# Reading the interface between an antibody and Q58102

The target is the protein with UniProt accession Q58102, and the sequence used here may be just one domain of it. Its site spans helices, strands and loops, with charged side chains set among hydrophobic patches.

Target sequence: LMDVHVLFSGGKDSSLSAVILKKLGYNPHLITINFGVIPSYKLAEETAKILGFKHKVITLDRKIVEKAADMIIEHKYPGPAIQYVHKTVLEILADEYSILADGTRRDDRVPKLSYSEIQSLEMRKNIQYITPLMGFGYKTLRHLASEFFILEEIKSGTKLSSDYEAEIRHILKERGESPEKYFPEHKQTRVVGLKKEI

The binder is an antibody Fv, made of heavy and light variable domains.

Starting design: VH: EVQLVESGGGLVKPGGSLRLSCAASGFTFSDYYMSWVRQTPEKRLEWVAYISSSGSTIYFPDSVQGRFTISRDNAKNSLYLQMNSLRAEDTAVYYCAREPWYESEYFDYWGQGTTVTVSS VL: DIVMTQTPLSLSVTPGQPASISCKSSQSLLHYEGKTYLNWYLQKPGQSPQLLIYEVSNRFSGVPDRFSGSGSGTDFTLKISRVEAEDVGVYYCMQSIQLPYTFGGGTKVEIK

The two are predicted to dock like this:
Amino acid sequence: LMDVHVLFSGGKDSSLSAVILKKLGYNPHLITINFGVIPSYKLAEETAKILGFKHKVITLDRKIVEKAADMIIEHKYPGPAIQYVHKTVLEILADEYSILADGTRRDDRVPKLSYSEIQSLEMRKNIQYITPLMGFGYKTLRHLASEFFILEEIKSGTKLSSDYEAEIRHILKERGESPEKYFPEHKQTRVVGLKKEI
Amino acid sequence: EVQLVESGGGLVKPGGSLRLSCAASGFTFSDYYMSWVRQTPEKRLEWVAYISSSGSTIYFPDSVQGRFTISRDNAKNSLYLQMNSLRAEDTAVYYCAREPWYESEYFDYWGQGTTVTVSS
Amino acid sequence: DIVMTQTPLSLSVTPGQPASISCKSSQSLLHYEGKTYLNWYLQKPGQSPQLLIYEVSNRFSGVPDRFSGSGSGTDFTLKISRVEAEDVGVYYCMQSIQLPYTFGGGTKVEIK
């Protein structure tokens, strides 16, 4: 079995990517990124237990999300900052792991590497970067999620969220900004149970 | 066939209380998020409560926060809205509305509505 | 709260002619992940609202193809290519990018 390291938030997409890779014969190792701002990784730890995969939290330099906050304040829009964080995380992990994966979807805008960016990452770092959901549209992803998961929605930016947004929102608050100005109070999903064995 | 049937509306004095029910059938109720949406006499639509499929996540707008409580009983396929400290501006037709479970931030099915009138 | 403004307030249409309804939001309905959270409902006389269009332009199941939605950011349009008698009612837009969900004030469509 080939080991694959999956960027993992505990949400439906990263969870489904791990499941698909397992079904394809890989051995998934789940990685949740933290920047030392708040313990945003705890729900991802719980979901990893539900899925039955090895999981670890990697703490990266807080400066990465501090720069993301700078970008948001300057641009008045979070997209470029989220993209910056994701690309930086992939660059760092590519120094350590030879097969990386995440939950990037065909229909995503941000975070998402272009085809040329993927080729560059793979060639420069001598790695494989796998995005198992890229070949599937909305209807297929909905079907697969319904086969495997029990989902629950949480409000974005809660301390229990494991995405990049939670720590960035916290830094914005520390700087006297209102995170709601840049990040809508939108619902996000997490996997809270399994319907089917993996 | 998806069905949502509201009940429990009526005439109530300001400061009074009323409990609305929504009976669901034709789908797996426990897989869906539910909301209450009201329509004022002026025909304005206002979202007034949300509850997640398990019942663990609940939201209200400021206009009813602290006065309204939402709950569900998945074993009975039922959704409830407890309305306390009612005001004249709460007069409306109250609908229960279903939100699909997957990446669907809209109300795909609505009940027929139940009328609440708050009047001296 | 996001304010949703619809125009016109009412519209009288000759059967078979097109109709167009505008909805504007006080802030962008585009989430940075790429989805735009603007939905349209129709309330026919004596009925509850029913979903027509979700996420700007997707017709809900059973909705005739004479209904189409378009727009981006803060400006959205619902078009009916050929109005029929059954299309009479009040049309509402709704944003679902953030809580509280908010609706436009409605556009009444009548046949003249």
């Amino acid at each position: 079995l080939m080991d694959v390291h999956v960027l993992f938030s505990g949400g439906k997409d990263s969870s489904l990517s791990a499941v698909i890779l397992k079904k394809l014969g890989y051995n998934p190792h789940l990685i949740t990124i933290n920047f030392g701002v708040i313990p945003s990784y705890k729900l991802a730890e719980e979901t990893a237990k539900i899925l039955g995969f090895k999981h670890k939290v990697i703490t990266l330099d807080r400066k990465i999300v501090e720069k993301a906050a700078d970008m948001i304040i300057e641009h008045k829009y979070p997209g470029p900052a989220i993209q910056y964080v994701h690309k930086t995380v992939l660059e760092i992990l590519a120094d350590e792991y030879s097969i990386l994966a995440d939950g990037t979807r065909r229909d995503d805008r941000v975070p998402k590497l272009s085809y040329s960016e993927i080729q560059s990452l793979e060639m420069r770092k001598n790695i494989q970067y796998i995005t198992p959901l890229m070949g599937f549209g909305y209807k297929t992803l909905r079907h697969l999620a319904s086969e495997f998961f029990i989902l629950e929605e949480i409000k974005s930016g809660t301390k229990l969220s494991s995405d990049y947004e939670a720590e960035i929102r916290h830094i914005l608050k520390e700087r006297g900004e209102s995170p709601e100005k840049y990040f809508p109070e939108h619902k996000q999903t997490r996997v809270v149970g399994l319907k089917k064995e993996i | 066939e998806v069905q949502l049937v509201e009940s429990g509306g009526g005439l109530v004095k300001p400061g009074g209380s009323l409990r609305l029910s929504c009976a669901a059938s034709g789908f797996t109720f426990s897989d869906y998020y539910m909301s209450w949406v009201r329509q004022t006499p002026e025909k304005r639509l206002e979202w007034v409560a949300y509850i997640s499929s398990s019942g663990s996540t609940i939201y209200f707008p400021d206009s009813v926060q602290g006065r309204f409580t939402i709950s569900r009983d998945n074993a009975k396929n039922s959704l409830y809205l407890q309305m306390n400290s009612l005001r004249a501006e709460d007069t409306a037709v109250y609908y229960c509305a279903r939100e699909p479970w997957y990446e669907s931030e809209y109300f795909d099915y609505w009940g027929q509505g139940t009328t609440v009138t708050v009047s001296s | 709260d996001i304010v949703m403004t619809q125009t016109p307030l009412s519209l009288s249409v000759t059967p078979g002619q097109p109709a167009s309804i505008s909805c504007k939001s006080s802030q962008s309905l585009l989430h940075y992940e790429g989805k735009t959270y603007l939905n349209w409902y129709l309330q026919k006389p004596g009925q509850s609202p029913q979903l027509l269009i979700y996420e700007v332009s997707n017709r809900f199941s059973g909705v005739p193809d004479r209904f189409s939605g378009s727009g981006s950011g803060t400006d959205f349009t619902l078009k009916i290519s050929r109005v029929e008698a059954e299309d009479v009612g009040v049309y509402y837009c709704m944003q679902s990018i953030q809580l509280p969900y908010t609706f436009g004030g409605g556009t009444k469509v009548e046949i003249k």

Residues are numbered sequentially along each chain, without an antibody numbering scheme. Binder residues are marked heavy or light, and all others belong to the target. Every structure and binding outcome here is computed, and none is an experimental measurement.

At the start, heavy CDR2 lies along the target strand carrying Glu152 and Glu153, while heavy CDR3 reaches Lys12, Arg105 and the helix around Tyr138. The light chain meets a patch around Tyr77 and the loop from Phe183 to His186. Each trial alters the parent, meaning the best design so far, and is compared with it.

## 1. What does heavy p.Tyr102Phe/p.Glu103Asp do?

Predicted binding is much weaker, so the parent stays. In the parent's CDR3, heavy Tyr102 rests against Lys12, Tyr138, Leu141, Arg142 and Ala145. Heavy Glu103 forms salt bridges with Lys12 and Arg105, close to the like charge of Asp13.

The substitutions remove a hydroxyl and shorten an acidic side chain. The variant cannot be placed reliably on the target, and this trial alone does not separate their effects.

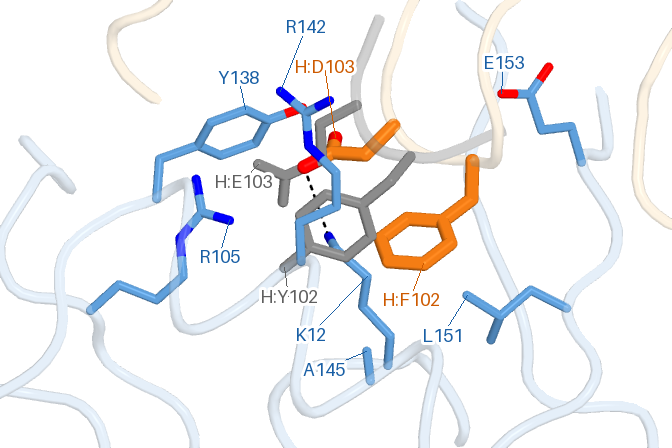
Heavy p.Tyr102Phe/p.Glu103Asp is shown with old side chains in gray, new ones in orange and target residues, including Lys12, Arg105 and Tyr138, in blue. The close-ups each come from a single predicted structure, whose polar contacts are dashed; only those that persist from model to model count as bonds in the text.

## 2. How does light p.Tyr32Val/p.Ile97Ser fare?

It is predicted to bind far worse and is dropped. Light Tyr32, in CDR1, lies against Tyr77, Pro78, Ile82 and Phe183 and hydrogen-bonds to Glu165. Light Ile97, in CDR3, touches Pro184 and bonds through its backbone to His186.

Both replacements are smaller, so lost nonpolar contact is a plausible cause, although there is no dependable structure of the variant complex to confirm it.

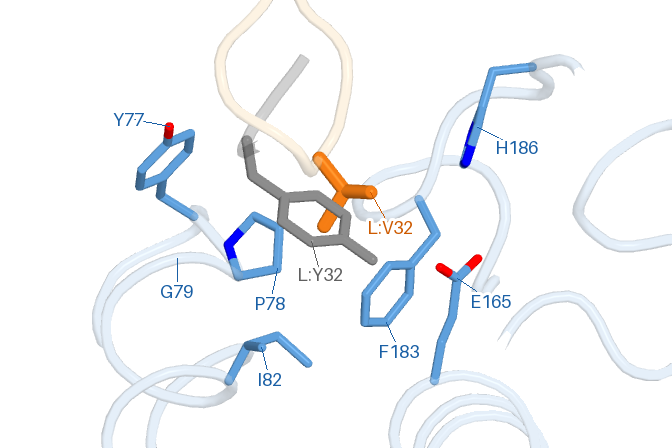
Light p.Tyr32Val appears with target Tyr77, Pro78, Ile82, Glu165 and Phe183.

## 3. What follows from heavy p.Ser53Thr/p.Glu103Asp with light p.Glu33Gln?

Predicted binding is weaker, and the parent is retained. Heavy Ser53, in CDR2, only grazes Leu151, and light Glu33, in CDR1, bonds to Arg109 backbone to backbone. Heavy Glu103, paired with Lys12 and Arg105, has the most engaged side chain of the three. That makes its shortening the likeliest cause, but the new binding geometry is uncertain.

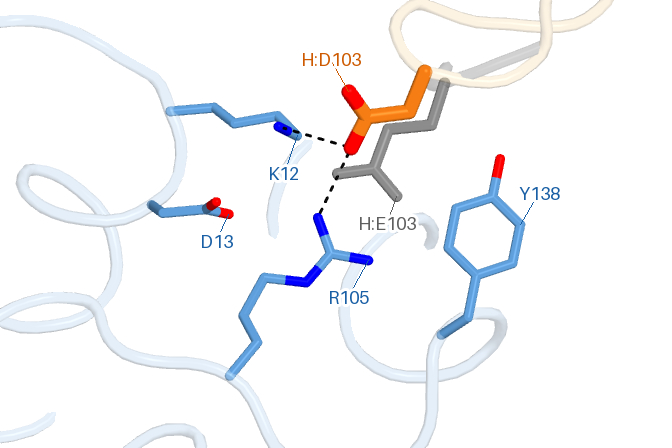
Heavy p.Glu103Asp is drawn with target Lys12, Asp13, Arg105 and Tyr138.

## 4. What about heavy p.Ser53Thr/p.Glu103Asp with light p.Leu99Phe?

This combination is predicted to bind much worse and is set aside. Light Leu99, in CDR3, brushes Glu185 in the parent, and phenylalanine adds bulk there. Crowding at that spot or a disturbance around heavy position 103 could be responsible, but with no trustworthy placement, the contacts cannot decide.

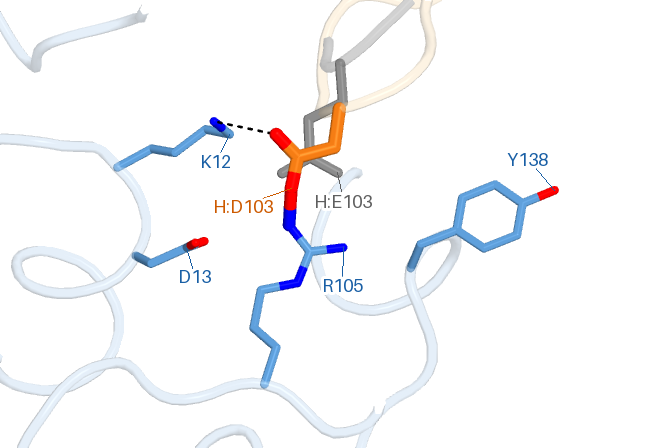
Target Lys12, Asp13, Arg105 and Tyr138 accompany heavy p.Glu103Asp.

## 5. What happens with heavy p.Ser53Thr and light p.Glu33Gln?

Predicted binding is stronger, and this design becomes the parent. Heavy Thr53 still only grazes Leu151, and light Gln33 keeps the backbone hydrogen bond to Arg109. These contacts do not explain the gain, and neither substitution can be credited alone.

The design differs from that of trial 3 only in keeping heavy Glu103, which identifies aspartate as the liability there.

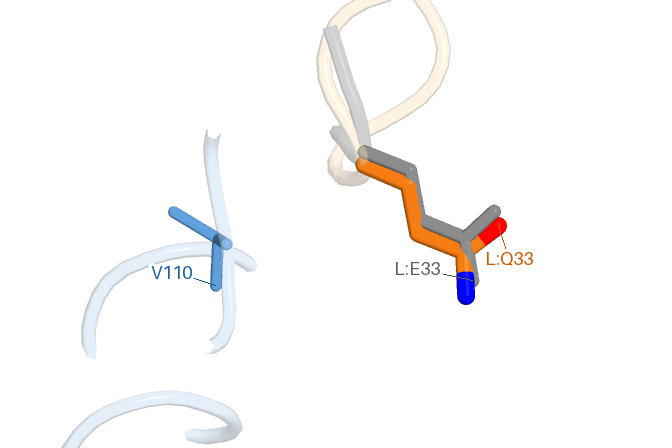
Light p.Glu33Gln is shown beside target Val110.

## 6. What is the effect of light p.Tyr32Leu?

The variant is predicted to bind far worse, leaving the parent in place. Leucine is hydrophobic, but it has neither the flat ring that light Tyr32 lays against Tyr77, Pro78, Ile82 and Phe183 nor a hydroxyl for Glu165. No reliable complex emerges. This lone substitution shows that the tyrosine matters to the prediction, without telling whether ring or hydroxyl matters more.

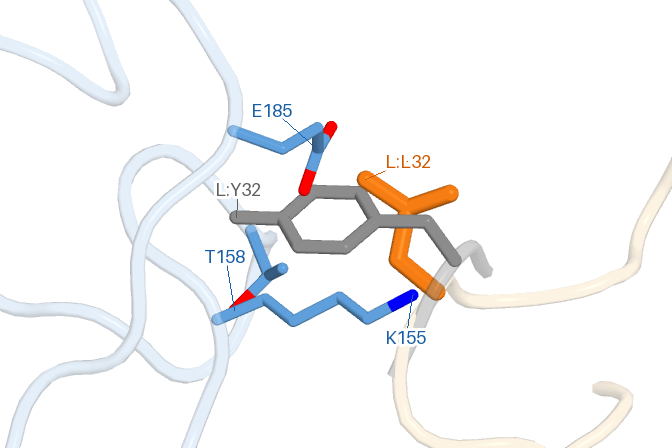
Light p.Tyr32Leu is shown with the old binder overlaid on the new pose, alongside target Lys155, Thr158 and Glu185.

## 7. How does heavy p.Tyr50Trp/p.Ser54Arg/p.Ser104Glu fare?

It is predicted to bind better, and all three substitutions carry forward. In CDR2, heavy Trp50 gives up the tyrosine's hydrogen bond to Glu153 and spreads its larger ring against Glu153 and Lys187, while heavy Tyr33 picks up a bond to Glu153. Heavy Arg54 reaches Ile150, where this parent's serine has no lasting contact.

In CDR3, heavy Glu104 turns a glancing touch on Tyr138 into packing and a hydrogen bond, and adds a salt bridge to Arg142. Longer side chains seem to close gaps at these positions, though their separate contributions are unknown.

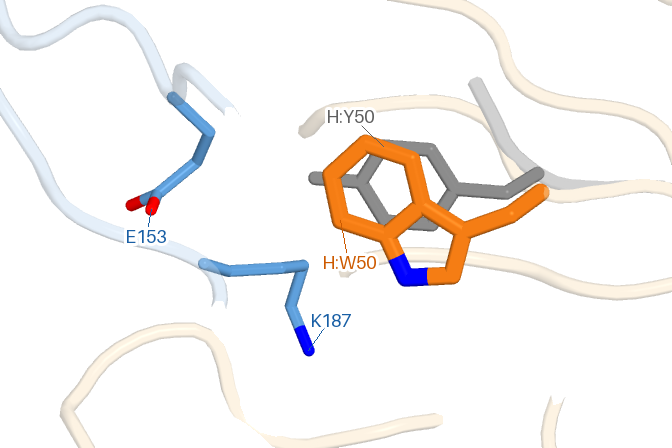
Heavy p.Tyr50Trp appears with target Glu153 and Lys187.

## 8. What do heavy p.Tyr102Phe and light p.Gln27Lys do?

Predicted binding is about the same, so the parent stays. Heavy Phe102 keeps the tyrosine's packing and its backbone bond to Tyr138, suggesting that the hydroxyl is dispensable and that the aspartate drives the loss in trial 1.

Light Lys27, in CDR1, gains a hydrogen bond to the backbone of Glu180, which the glutamine only skims. Meanwhile, heavy Glu104 loses its bridge to Arg142, so small effects may cancel.

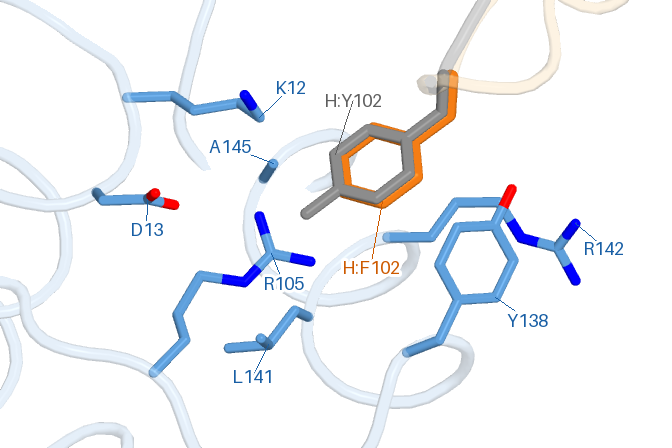
Heavy p.Tyr102Phe is drawn among target Lys12, Tyr138, Leu141 and Arg142.

## 9. What comes of heavy p.Glu104Val with light p.His31Tyr/p.Tyr32Met?

Much weaker predicted binding rules this set out. Valine cannot reproduce the polar side-chain contacts of heavy Glu104 with Tyr138 and Arg142. Light His31, which leans on His186, becomes bulkier, and light Tyr32 loses its ring and hydroxyl.

The variant's position on the target is unresolved. The result fits the earlier losses on replacing light Tyr32, but any of the three substitutions may contribute.

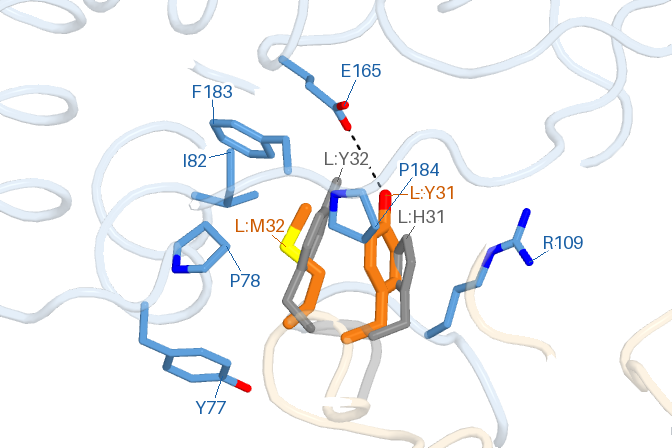
Light p.His31Tyr/p.Tyr32Met is shown with target Tyr77, Pro78, Ile82, Glu165 and Phe183.

## 10. What does heavy p.Glu103Asp do alongside light p.Lys35Arg/p.Glu55Lys?

The design is predicted to bind worse and is not kept. Light Arg35, in CDR1, forms salt bridges with Asp107 and Asp108 where the lysine has no stable partner, but it also approaches the positive Arg105. Light position 55, in CDR2, makes no persistent contact before or after.

Heavy Asp103 keeps the bridges to Lys12 and Arg105 but stops packing against Lys12, and heavy Tyr102 and heavy Glu104 lose their hydrogen bonds to Tyr138. The shorter acid may hold its partners at some cost to the surrounding loop, though the light substitutions cloud that reading.

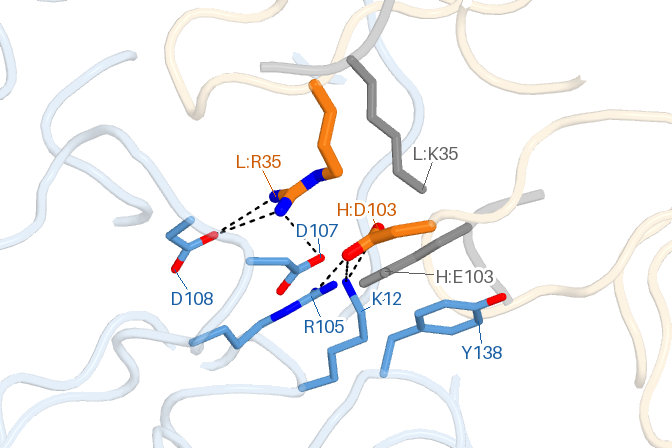
Heavy p.Glu103Asp and light p.Lys35Arg appear with target Lys12, Arg105, Asp107, Asp108 and Tyr138.

## 11. What happens with heavy p.Trp50Tyr/p.Arg54Ser/p.Glu103Asp?

Predicted binding is far weaker, and the parent stands. Heavy Tyr50 trades packing on Glu153 for a hydrogen bond, and heavy Ser54 bonds to Glu152 in place of the arginine's contact with Ile150. Heavy Asp103 retains the glutamate's contacts and also touches Tyr138, while heavy Glu105 loses its salt bridge to Lys187.

Undoing part of trial 7 may compound the cost of aspartate, a cost that its own contacts do not explain.

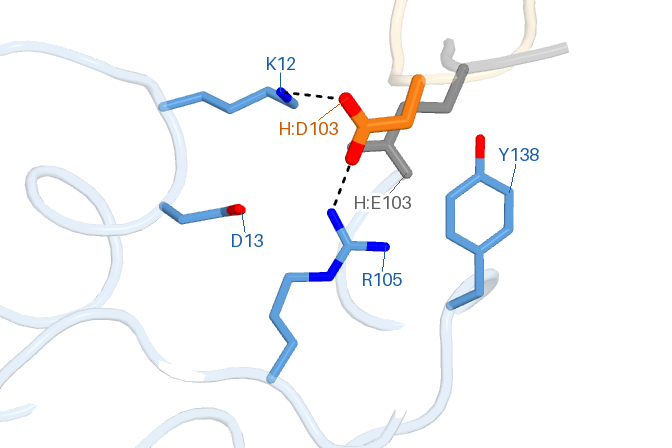
Heavy p.Glu103Asp is pictured with target Lys12, Asp13, Arg105 and Tyr138.

## 12. What is the effect of heavy p.Ser52Asn?

The variant is predicted to bind better and becomes the parent. Heavy Ser52 has no consistent contact in the preceding parent, whereas the longer asparagine rests against Glu153 and hydrogen-bonds to it.

Nearby, Glu152 gains a salt bridge from heavy Arg54 and hydrogen bonds from heavy Ser56 and heavy Thr57. The amide appears to settle CDR2 against the acidic strand, outweighing the loss of the bridge between heavy Glu104 and target Arg142.

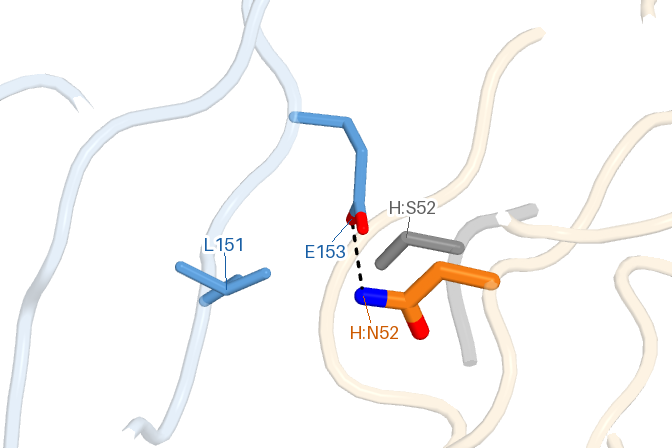
Heavy p.Ser52Asn is shown with target Leu151 and Glu153.

## 13. How does light p.Gln98Lys fare?

Predicted binding is weaker, so glutamine stays. Light Gln98, in CDR3, lies against Glu185 and hydrogen-bonds to its backbone, while lysine only skims Glu185 and His186. Light Tyr32 also loses contact with Tyr77, and heavy Glu104 loses its bond to Tyr138. A positive charge near an acid yields no salt bridge here, and the neutral amide seems the closer fit.

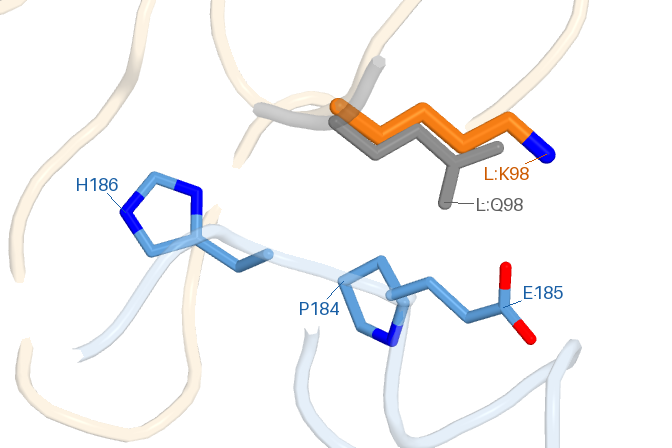
Light p.Gln98Lys appears with target Pro184, Glu185 and His186.

## 14. What does heavy p.Asn52Arg do?

It is predicted to bind much worse and is discarded. Heavy Arg52 gives up the asparagine's hold on Glu153, instead bonding to the backbone of Leu151 and lying against Glu152. Heavy Arg54 loses both Ile150 and its bridge to Glu152, and heavy Tyr33 loses its bond to Glu153, although heavy Tyr59 gains one. A second long, positive side chain probably competes with heavy Arg54 for the same stretch of strand.

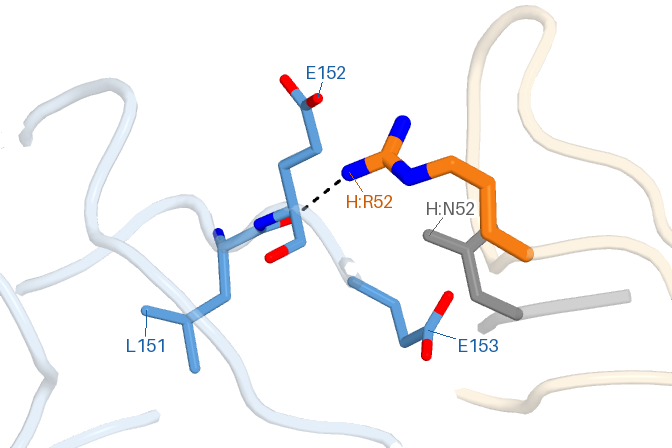
Heavy p.Asn52Arg is drawn with target Leu151, Glu152 and Glu153.

## Which design comes out ahead?

The design from trial 12 is the best overall, and its predicted binding is much stronger than that of the start. It carries heavy p.Tyr50Trp/p.Ser52Asn/p.Ser53Thr/p.Ser54Arg/p.Ser104Glu and light p.Glu33Gln, and its interface is modelled with confidence.

Final design: VH: EVQLVESGGGLVKPGGSLRLSCAASGFTFSDYYMSWVRQTPEKRLEWVAWINTRGSTIYFPDSVQGRFTISRDNAKNSLYLQMNSLRAEDTAVYYCAREPWYEEEYFDYWGQGTTVTVSS VL: DIVMTQTPLSLSVTPGQPASISCKSSQSLLHYQGKTYLNWYLQKPGQSPQLLIYEVSNRFSGVPDRFSGSGSGTDFTLKISRVEAEDVGVYYCMQSIQLPYTFGGGTKVEIK

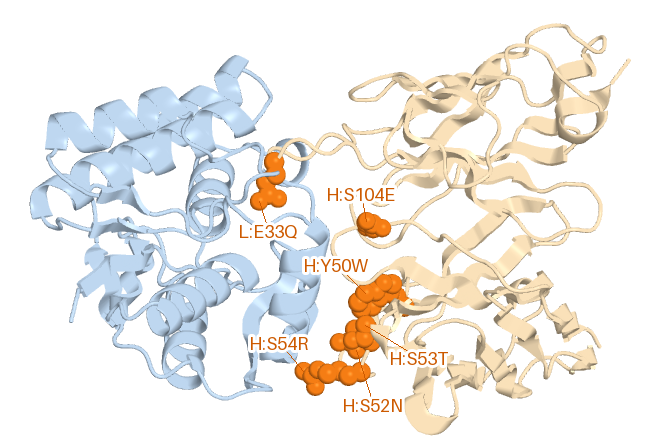
The whole final complex shows the target in pale blue and the binder in pale orange, with side chains that differ from the start as orange spheres.

## What does this target want from a binder?

Along the strand from Ile150 to Glu153, the predictions favor hydrogen-bond donors of suitable length, most clearly heavy Asn52. Heavy Trp50 and heavy Arg54 cover the same strand, and they are favored as a group with heavy Glu104, which meets Tyr138.

Around Lys12 and Arg105, the predictions favor glutamate at heavy position 103, beside an aromatic ring at heavy position 102, where tyrosine and phenylalanine both appear to serve. Heavy Glu99 and heavy Glu105 pair with Lys187, though neither is varied. On the light chain, the preference is for light Tyr32 at the patch around Tyr77 and light Gln98 at the backbone of Glu185.

The choices to avoid are aspartate at heavy position 103, arginine at heavy position 52, lysine at light position 98 and the nonaromatic replacements tried at light position 32. In these predictions, a complementary charge is not enough: the side chain also has to fit and leave its neighbors' contacts intact.